Designing a minibinder against a DUF4298 domain-containing protein

The target is a DUF4298 domain-containing protein from Bacteroides heparinolyticus, and the sequence shown may cover only one domain. The binding site is mostly helical, with a few loop residues, and mixes tyrosines with acidic side chains.

Target sequence: MEKEDFKHVSQMESILDRHSALLEQMSDLLERFDKSQEEYKQLREYYHSEQYLIDVQQADRGKIPAGVKCGVLSEDAVYNMIGDNYDTAVRMLEVATGILKAH

Starting binder, 74 residues: NLIEIVRRIAKITNSAIKRRLRELMRRLEEVEEAGAGSGEESEEERELREAALETWQLYIAVRFSFRFIIRALQ

In silico complex, binder last:
């Protein structure tokens, strides 16, 4: 029998390989994202804090040394990240629901 | 449409809270400069600092509230 007679098997194996690789990557990323929520909470708490306002005030006064990154003190960076974290959670529910409904 | 009305209200509300925060921070800076030689925080300085923090936390909460409402309407 010729290899061409089994082209459909090769096509299915290719799908298996790609989807299995995606599942491995997704599992790793979900674990890292879950563990990252602790540090995310710490950053979120800082953003709501009096210390954040103090630090912003010092930045406005030019007191932050050159070489110290302070993008975290921008008005929108942390706000946007918090919103993106929530939107990501919503998207995860949407994708998971779609998978389960099709099962 | 409703989404556009809500966006306009959000812009007005967020701008008003932000203006109040800037005024509180400016006033705090004036009071801090007036007391620079004492080394102790005055009651007025403490009250302004608390008001600024409350206003900042309100600003964050209101911005997220409008974000959620607009997303829910889409």
């Amino acid at each position: 029998m010729e290899k061409e007679d089994f082209k459909h098997v090769s096509q299915m194996e290719s799908i298996l390989d790609r989807h299995s690789a995606l599942l491995e990557q997704m599992s790793d990323l979900l674990e890292r994202f879950d563990k990252s929520q602790e540090e995310y909470k710490q950053l979120r708490e800082y953003y709501h804090s009096e210390q954040y306002l103090i630090d912003v005030q010092q930045a406005d006064r030019g007191k932050i040394p050159a070489g110290v990154k302070c993008g975290v003190l921008s008005e929108d960076a942390v706000y946007n990240m918090i919103g993106d974290n929530y939107d990501t959670a919503v998207r995860m529910l949407e994708v998971a629901t779609g998978i389960l409904k099709a099962h | 449409n409703l989404i556009e009305i809500v966006r306009r209200i959000a812009k007005i509300t967020n701008s008003a809270i932000k203006r109040r925060l800037r005024e509180l921070m400016r006033r705090l800076e004036e009071v801090e400069e007036a007391g620079a030689g004492s080394g102790e925080e005055s009651e007025e300085e403490r009250e302004l600092r608390e008001a600024a923090l409350e206003t900042w936390q309100l600003y964050i909460a209101v911005r997220f509230s409008f974000r959620f409402i607009i997303r829910a309407l889409q």

The binder reaches the site with two helices, mainly the second. All structures and binding effects here are computed predictions, not experimental measurements. Each mutant is compared with the parent sequence, meaning the best design so far, and substitutions always refer to the binder.

The first mutant is L28M, at a first-helix leucine with no steady target contact. The predicted effect is about neutral, and the parent sequence stays. Methionine only grazes target Q57, probably too lightly to matter.

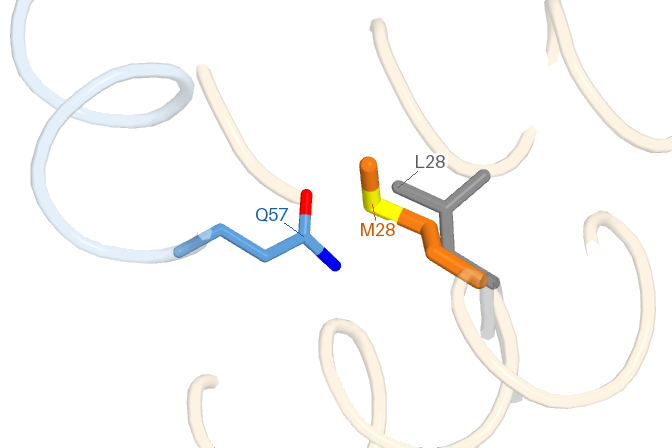
L28M beside target Q57, with the old side chain in gray, the new one in orange and the target in blue. Here and below, any dashes link polar atoms that lie close in one sampled model; only those that persist from model to model count as bonds in the text.

F64M replaces a second-helix phenylalanine that rests against target Y79 and I82. The predicted effect is positive, and this becomes the parent sequence. Methionine keeps those partners, while binder R63 gains hydrogen bonds to target Y47 and the E75 backbone, and binder E32 bonds to target Q57. A flexible hydrophobic side chain may let its neighbours settle more closely.

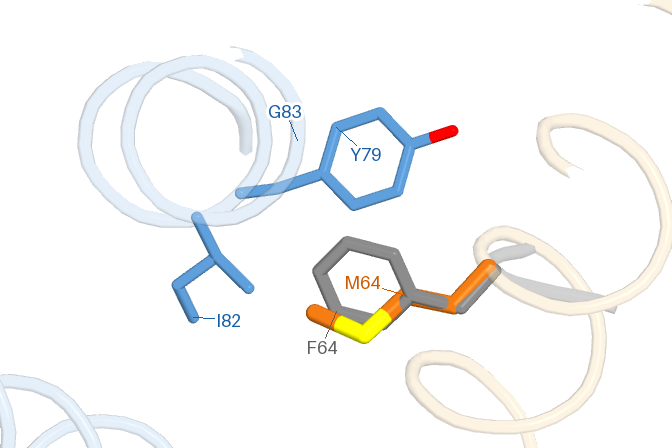
F64M with target Y79, I82 and G83.

K18R+F68Y changes a first-helix lysine salt-bridged to target E75 and a second-helix phenylalanine lying against target Y86. Together they have a positive predicted effect, and both are carried forward. The new residues retain those contacts, and binder R71 now touches target V90. Arginine suits a carboxylate and tyrosine preserves the aromatic ring, but neither can be credited separately.

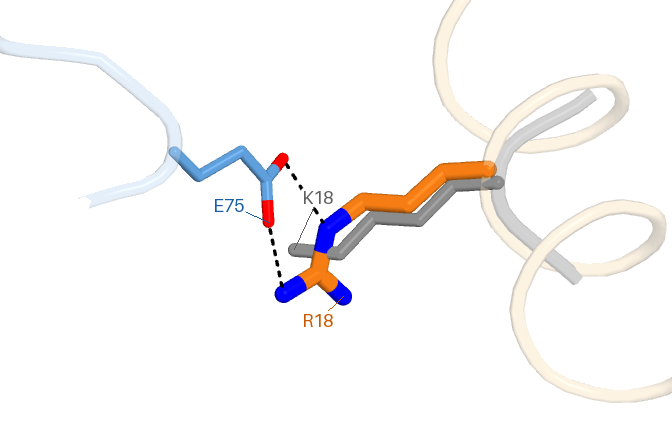
K18R with target E75.

R63N alters a second-helix arginine that forms a salt bridge with target D76, hydrogen-bonds to Y47 and the E75 backbone, and lies along Y79. The predicted effect is strongly negative. The complex cannot be modelled with confidence, plausibly because asparagine lacks the reach and charge to join these target residues.

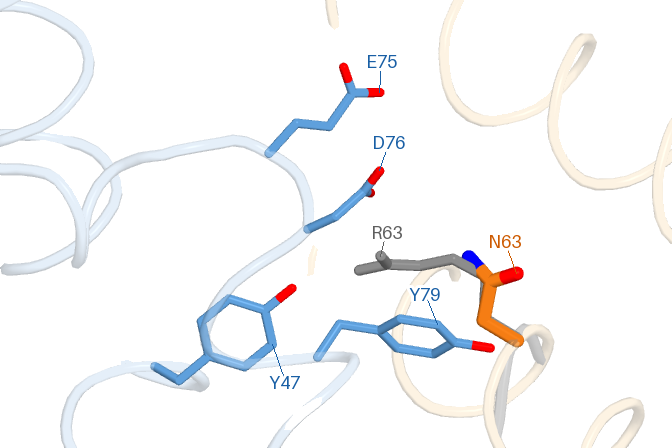
R63N with target Y47, E75, D76 and Y79.

In R46Q+I60R, both on the second helix, the original arginine pairs with target E50 and the isoleucine sits against target Y47 and H48. This mutant has a large negative predicted effect. Q46 makes no steady contact, while R60 keeps the packing and adds a hydrogen bond to the target H48 backbone. Binder E29 also loses its salt bridge to target R61. Lost charge pairs, or a charge placed against aromatic rings, could be responsible.

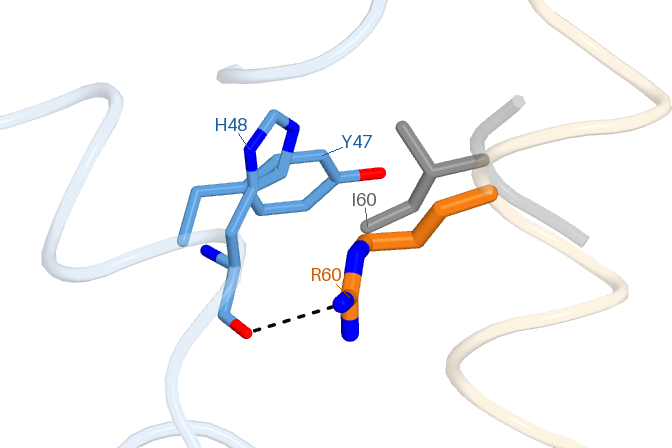
I60R with target Y47 and H48.

L28M+R49Q changes the leucine, now brushing target Q57, and a second-helix arginine that salt-bridges to target E50 and hydrogen-bonds to target Q57. The predicted effect is negative. M28 remains marginal, Q49 only skims target E50, and binder R46 and E32 lose their bonds to target E50 and Q57, respectively. Since L28M alone is about neutral on an earlier parent, removing the arginine is the likelier cause.

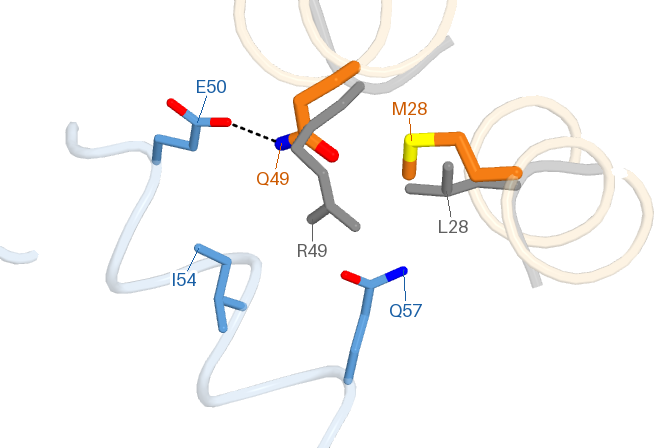
R49Q and L28M with target E50, I54 and Q57.

E32Q+E50K replaces a first-helix glutamate that bonds to target Q57 and R61, and a second-helix glutamate with no steady target contact. The pair's predicted effect is positive, making it the new parent sequence. Q32 hydrogen-bonds to both target residues, K50 makes no steady contact, and binder R46 loses its salt bridge to target E50. These contacts do not explain the gain, though a less negative binder may suit this acidic site.

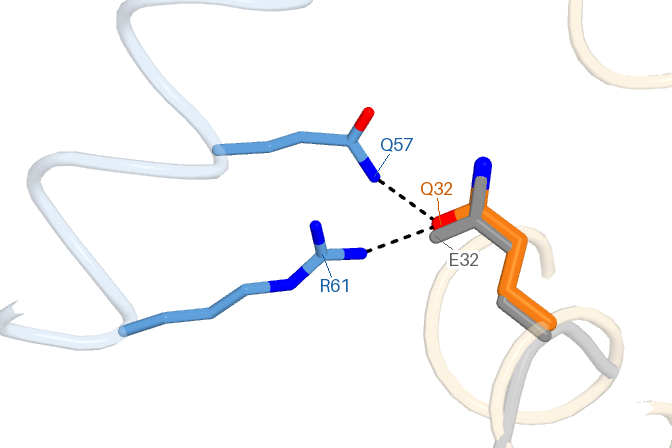
E32Q with target Q57 and R61.

E29Y+R63I exchanges the first-helix glutamate paired with target R61 and the arginine linking target Y47, E75, D76 and Y79. Here the predicted effect is strongly negative. Y29 leans on target R61, I63 keeps only target Y79, and several first-helix contacts disappear. Both positions trade a salt bridge for packing, which appears to be poor compensation.

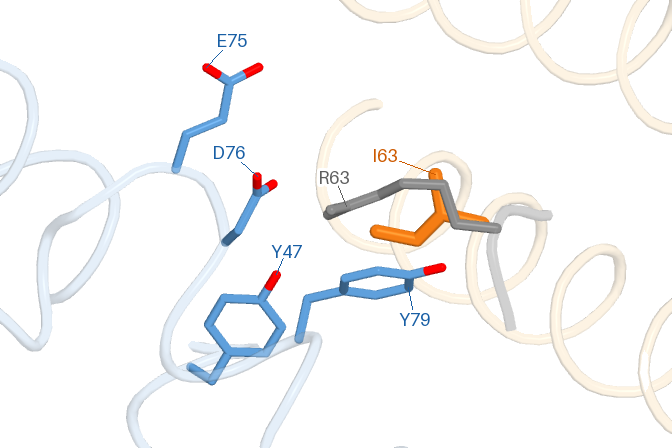
R63I with target Y47, E75, D76 and Y79.

W56K+M64R changes a second-helix tryptophan that lies against target Y47, Y52 and L53 and bonds to the Y47 backbone, along with the methionine on target Y79 and I82. A large negative effect is predicted. K56 keeps the backbone bond but no longer packs against target Y47, and R64 makes only glancing contact with target H48 and Y79. These largely hydrophobic patches probably accommodate charged side chains poorly.

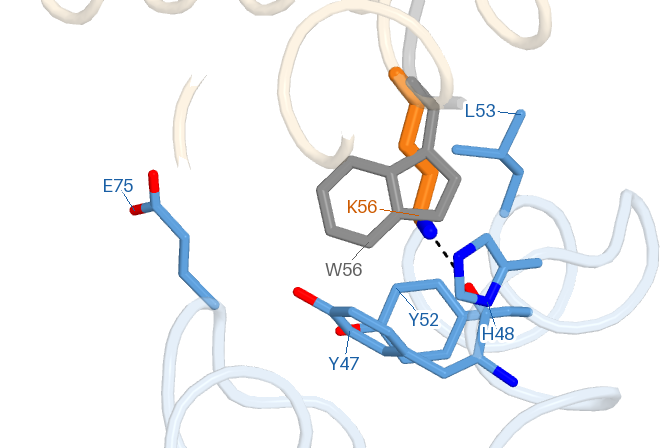
W56K with target Y47, H48, Y52, L53 and E75.

R49Y+R63Q replaces the arginines that pair with target E50 and D76, respectively. The predicted effect is sharply negative. Y49 rests on target E50 and I54 and hydrogen-bonds to target Q57. Q63 stays against target Y79, bonding to it through its own backbone, but loses Y47, E75 and D76. Neutral polar groups seem unable to stand in for the two charges.

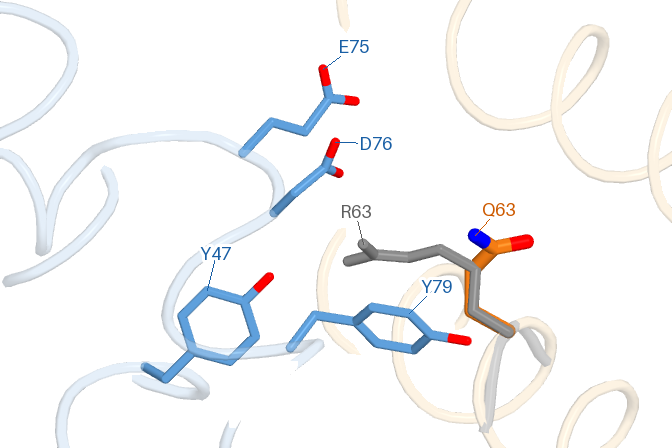
R63Q with target Y47, E75, D76 and Y79.

W56L+R63T alters the tryptophan and arginine that both touch target Y47. The predicted effect is again strongly negative. No reliable binding arrangement emerges, perhaps because shortening both side chains removes too much support around that tyrosine.

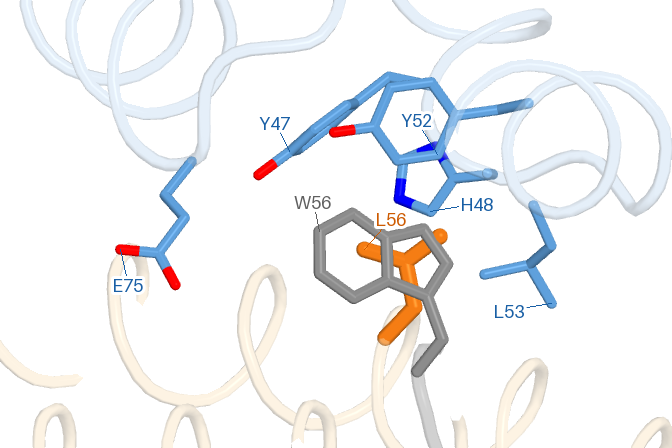
W56L with target Y47, H48, Y52, L53 and E75.

R49Y+I60Q changes the arginine paired with target E50 and the isoleucine against target Y47 and H48. For this mutant, the predicted effect is large and negative. Y49 again meets target E50, I54 and Q57, while Q60 keeps the isoleucine's partners. The lost salt bridge may contribute, as may a polar amide where a hydrocarbon covered the rings.

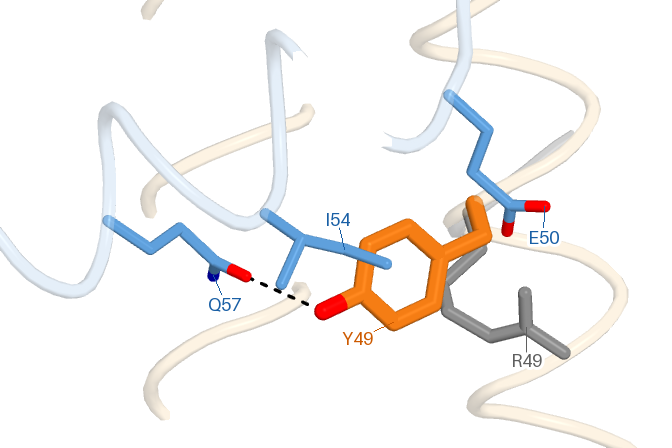
R49Y with target E50, I54 and Q57.

R18Q+Q32M acts on the first helix, where the arginine pairs with target E75 and the glutamine bonds to target Q57 and R61. Their combined predicted effect is strongly negative. Q18 keeps only a hydrogen bond to target E75, and M32 has no steady contact. The helix probably loses its hold at two separate points.

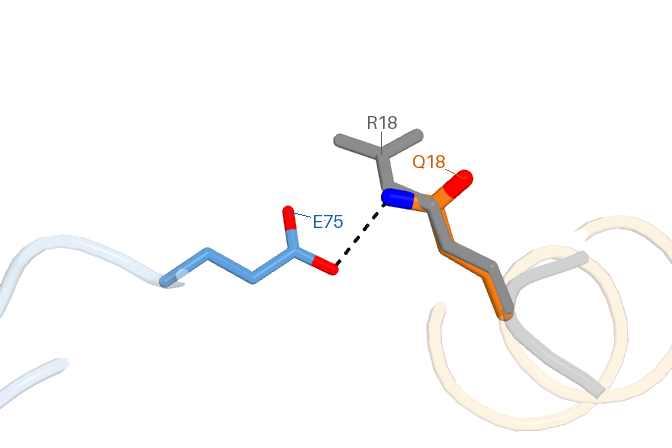
R18Q with target E75.

R63Y+Y68L replaces the arginine paired with target D76 and the tyrosine against target Y86. The prediction is a large negative effect. The binder's placement becomes uncertain, so new contacts cannot be assigned. Tyrosine cannot supply the arginine's charge, and losing the ring at binder position 68 may add to the cost.

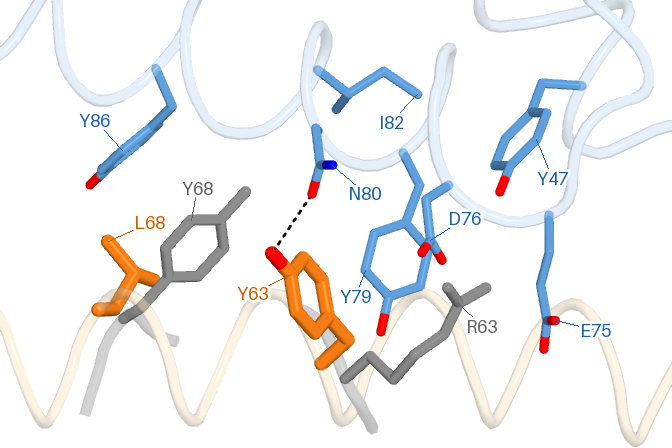
R63Y and Y68L with target Y47, E75, D76, Y79, N80, I82 and Y86.

R49Y+W56L changes the arginine at target E50 and the tryptophan over target Y47, Y52 and L53. The predicted effect is negative. Y49 makes the same contacts as in earlier mutants, while L56 touches target H48, Y52 and L53 but loses Y47. Leucine may preserve part of the tryptophan's hydrophobic role. The milder loss than with R49Y+I60Q suggests that I60Q carries a cost of its own.

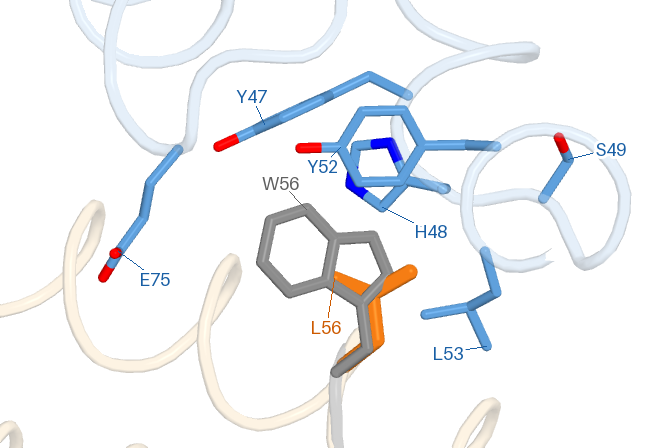
W56L with target Y47, H48, S49, Y52, L53 and E75.

L53A trims a second-helix leucine that nestles against target S49, E50 and L53. This single substitution has a negative predicted effect. Alanine scarcely reaches target E50 and L53. Binder M25 and R49 gain some packing nearby, but apparently too little to replace the missing bulk.

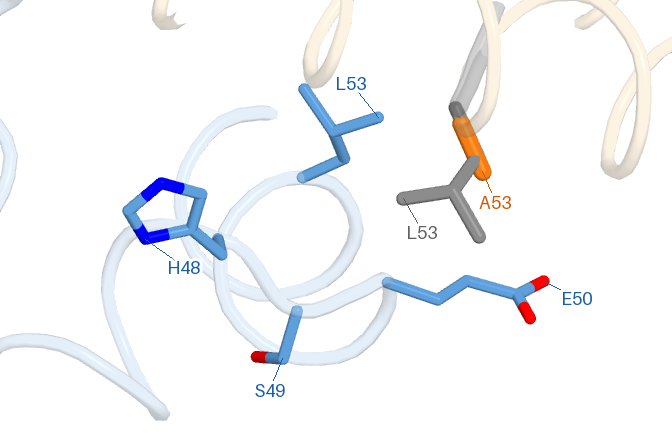
L53A with target H48, S49, E50 and L53.

R63Y+R67A removes the arginine paired with target D76 and another, one turn along, that salt-bridges to target D84 and D87 and bonds to the G83 backbone. The predicted effect is strongly negative. The model finds no dependable placement, consistent with losing charge pairing to these aspartates. R63N alone behaves similarly, so the cost of R67A is unresolved.

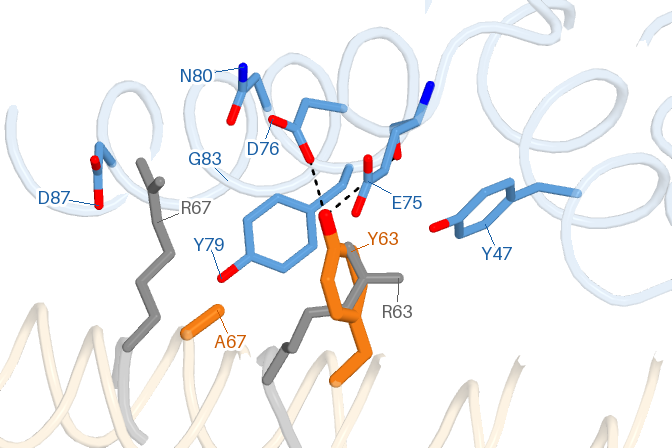
R63Y and R67A with target Y47, E75, D76, Y79, N80, G83 and D87.

The best design carries K18R+E32Q+E50K+F64M+F68Y. It is predicted to be far better than the starting binder, and its interface is modelled with confidence.

Final sequence: NLIEIVRRIAKITNSAIRRRLRELMRRLEEVQEAGAGSGEESEEERELRKAALETWQLYIAVRMSFRYIIRALQ

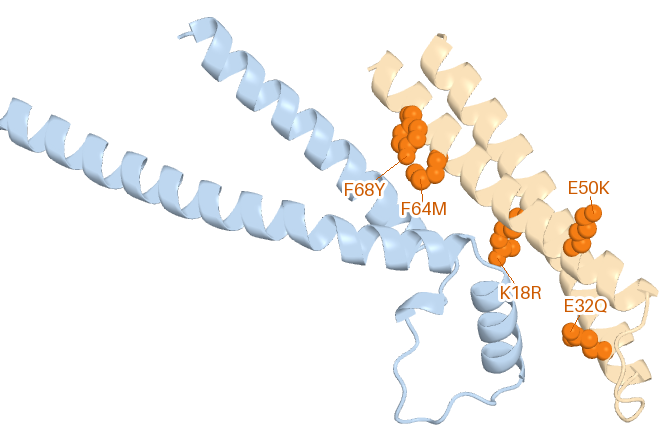
The final complex, with the target in pale blue, the binder in pale orange and the substituted side chains as orange spheres.

The predictions favor a binder that meets this target's acidic residues with arginines. The clearest case is binder R63, which links target Y47, E75, D76 and Y79: every mutant replacing it is predicted to be far worse. Binder R18 and R49 pair with target E75 and E50. Binder R67 and R71 serve the target's D84 and D87 patch, although their individual contributions are untested.

Between these charges, the predictions favor hydrophobic bulk: binder L53 by target S49, E50 and L53, W56 over target Y47, Y52 and L53, I60 on target Y47 and H48, and flexible M64 on target Y79 and I82. An aromatic ring at binder position 68 covers target Y86. On the first helix, binder E29 and Q32 provide polar partners for target R61 and Q57.

The changes to avoid are neutralizing the salt-bridging arginines at binder positions 18, 49 and 63, shrinking binder L53 or W56, and putting charged or polar groups at positions 56, 60 or 64. Apart from R63N and L53A, this advice rests on paired substitutions, so each position's share is less certain.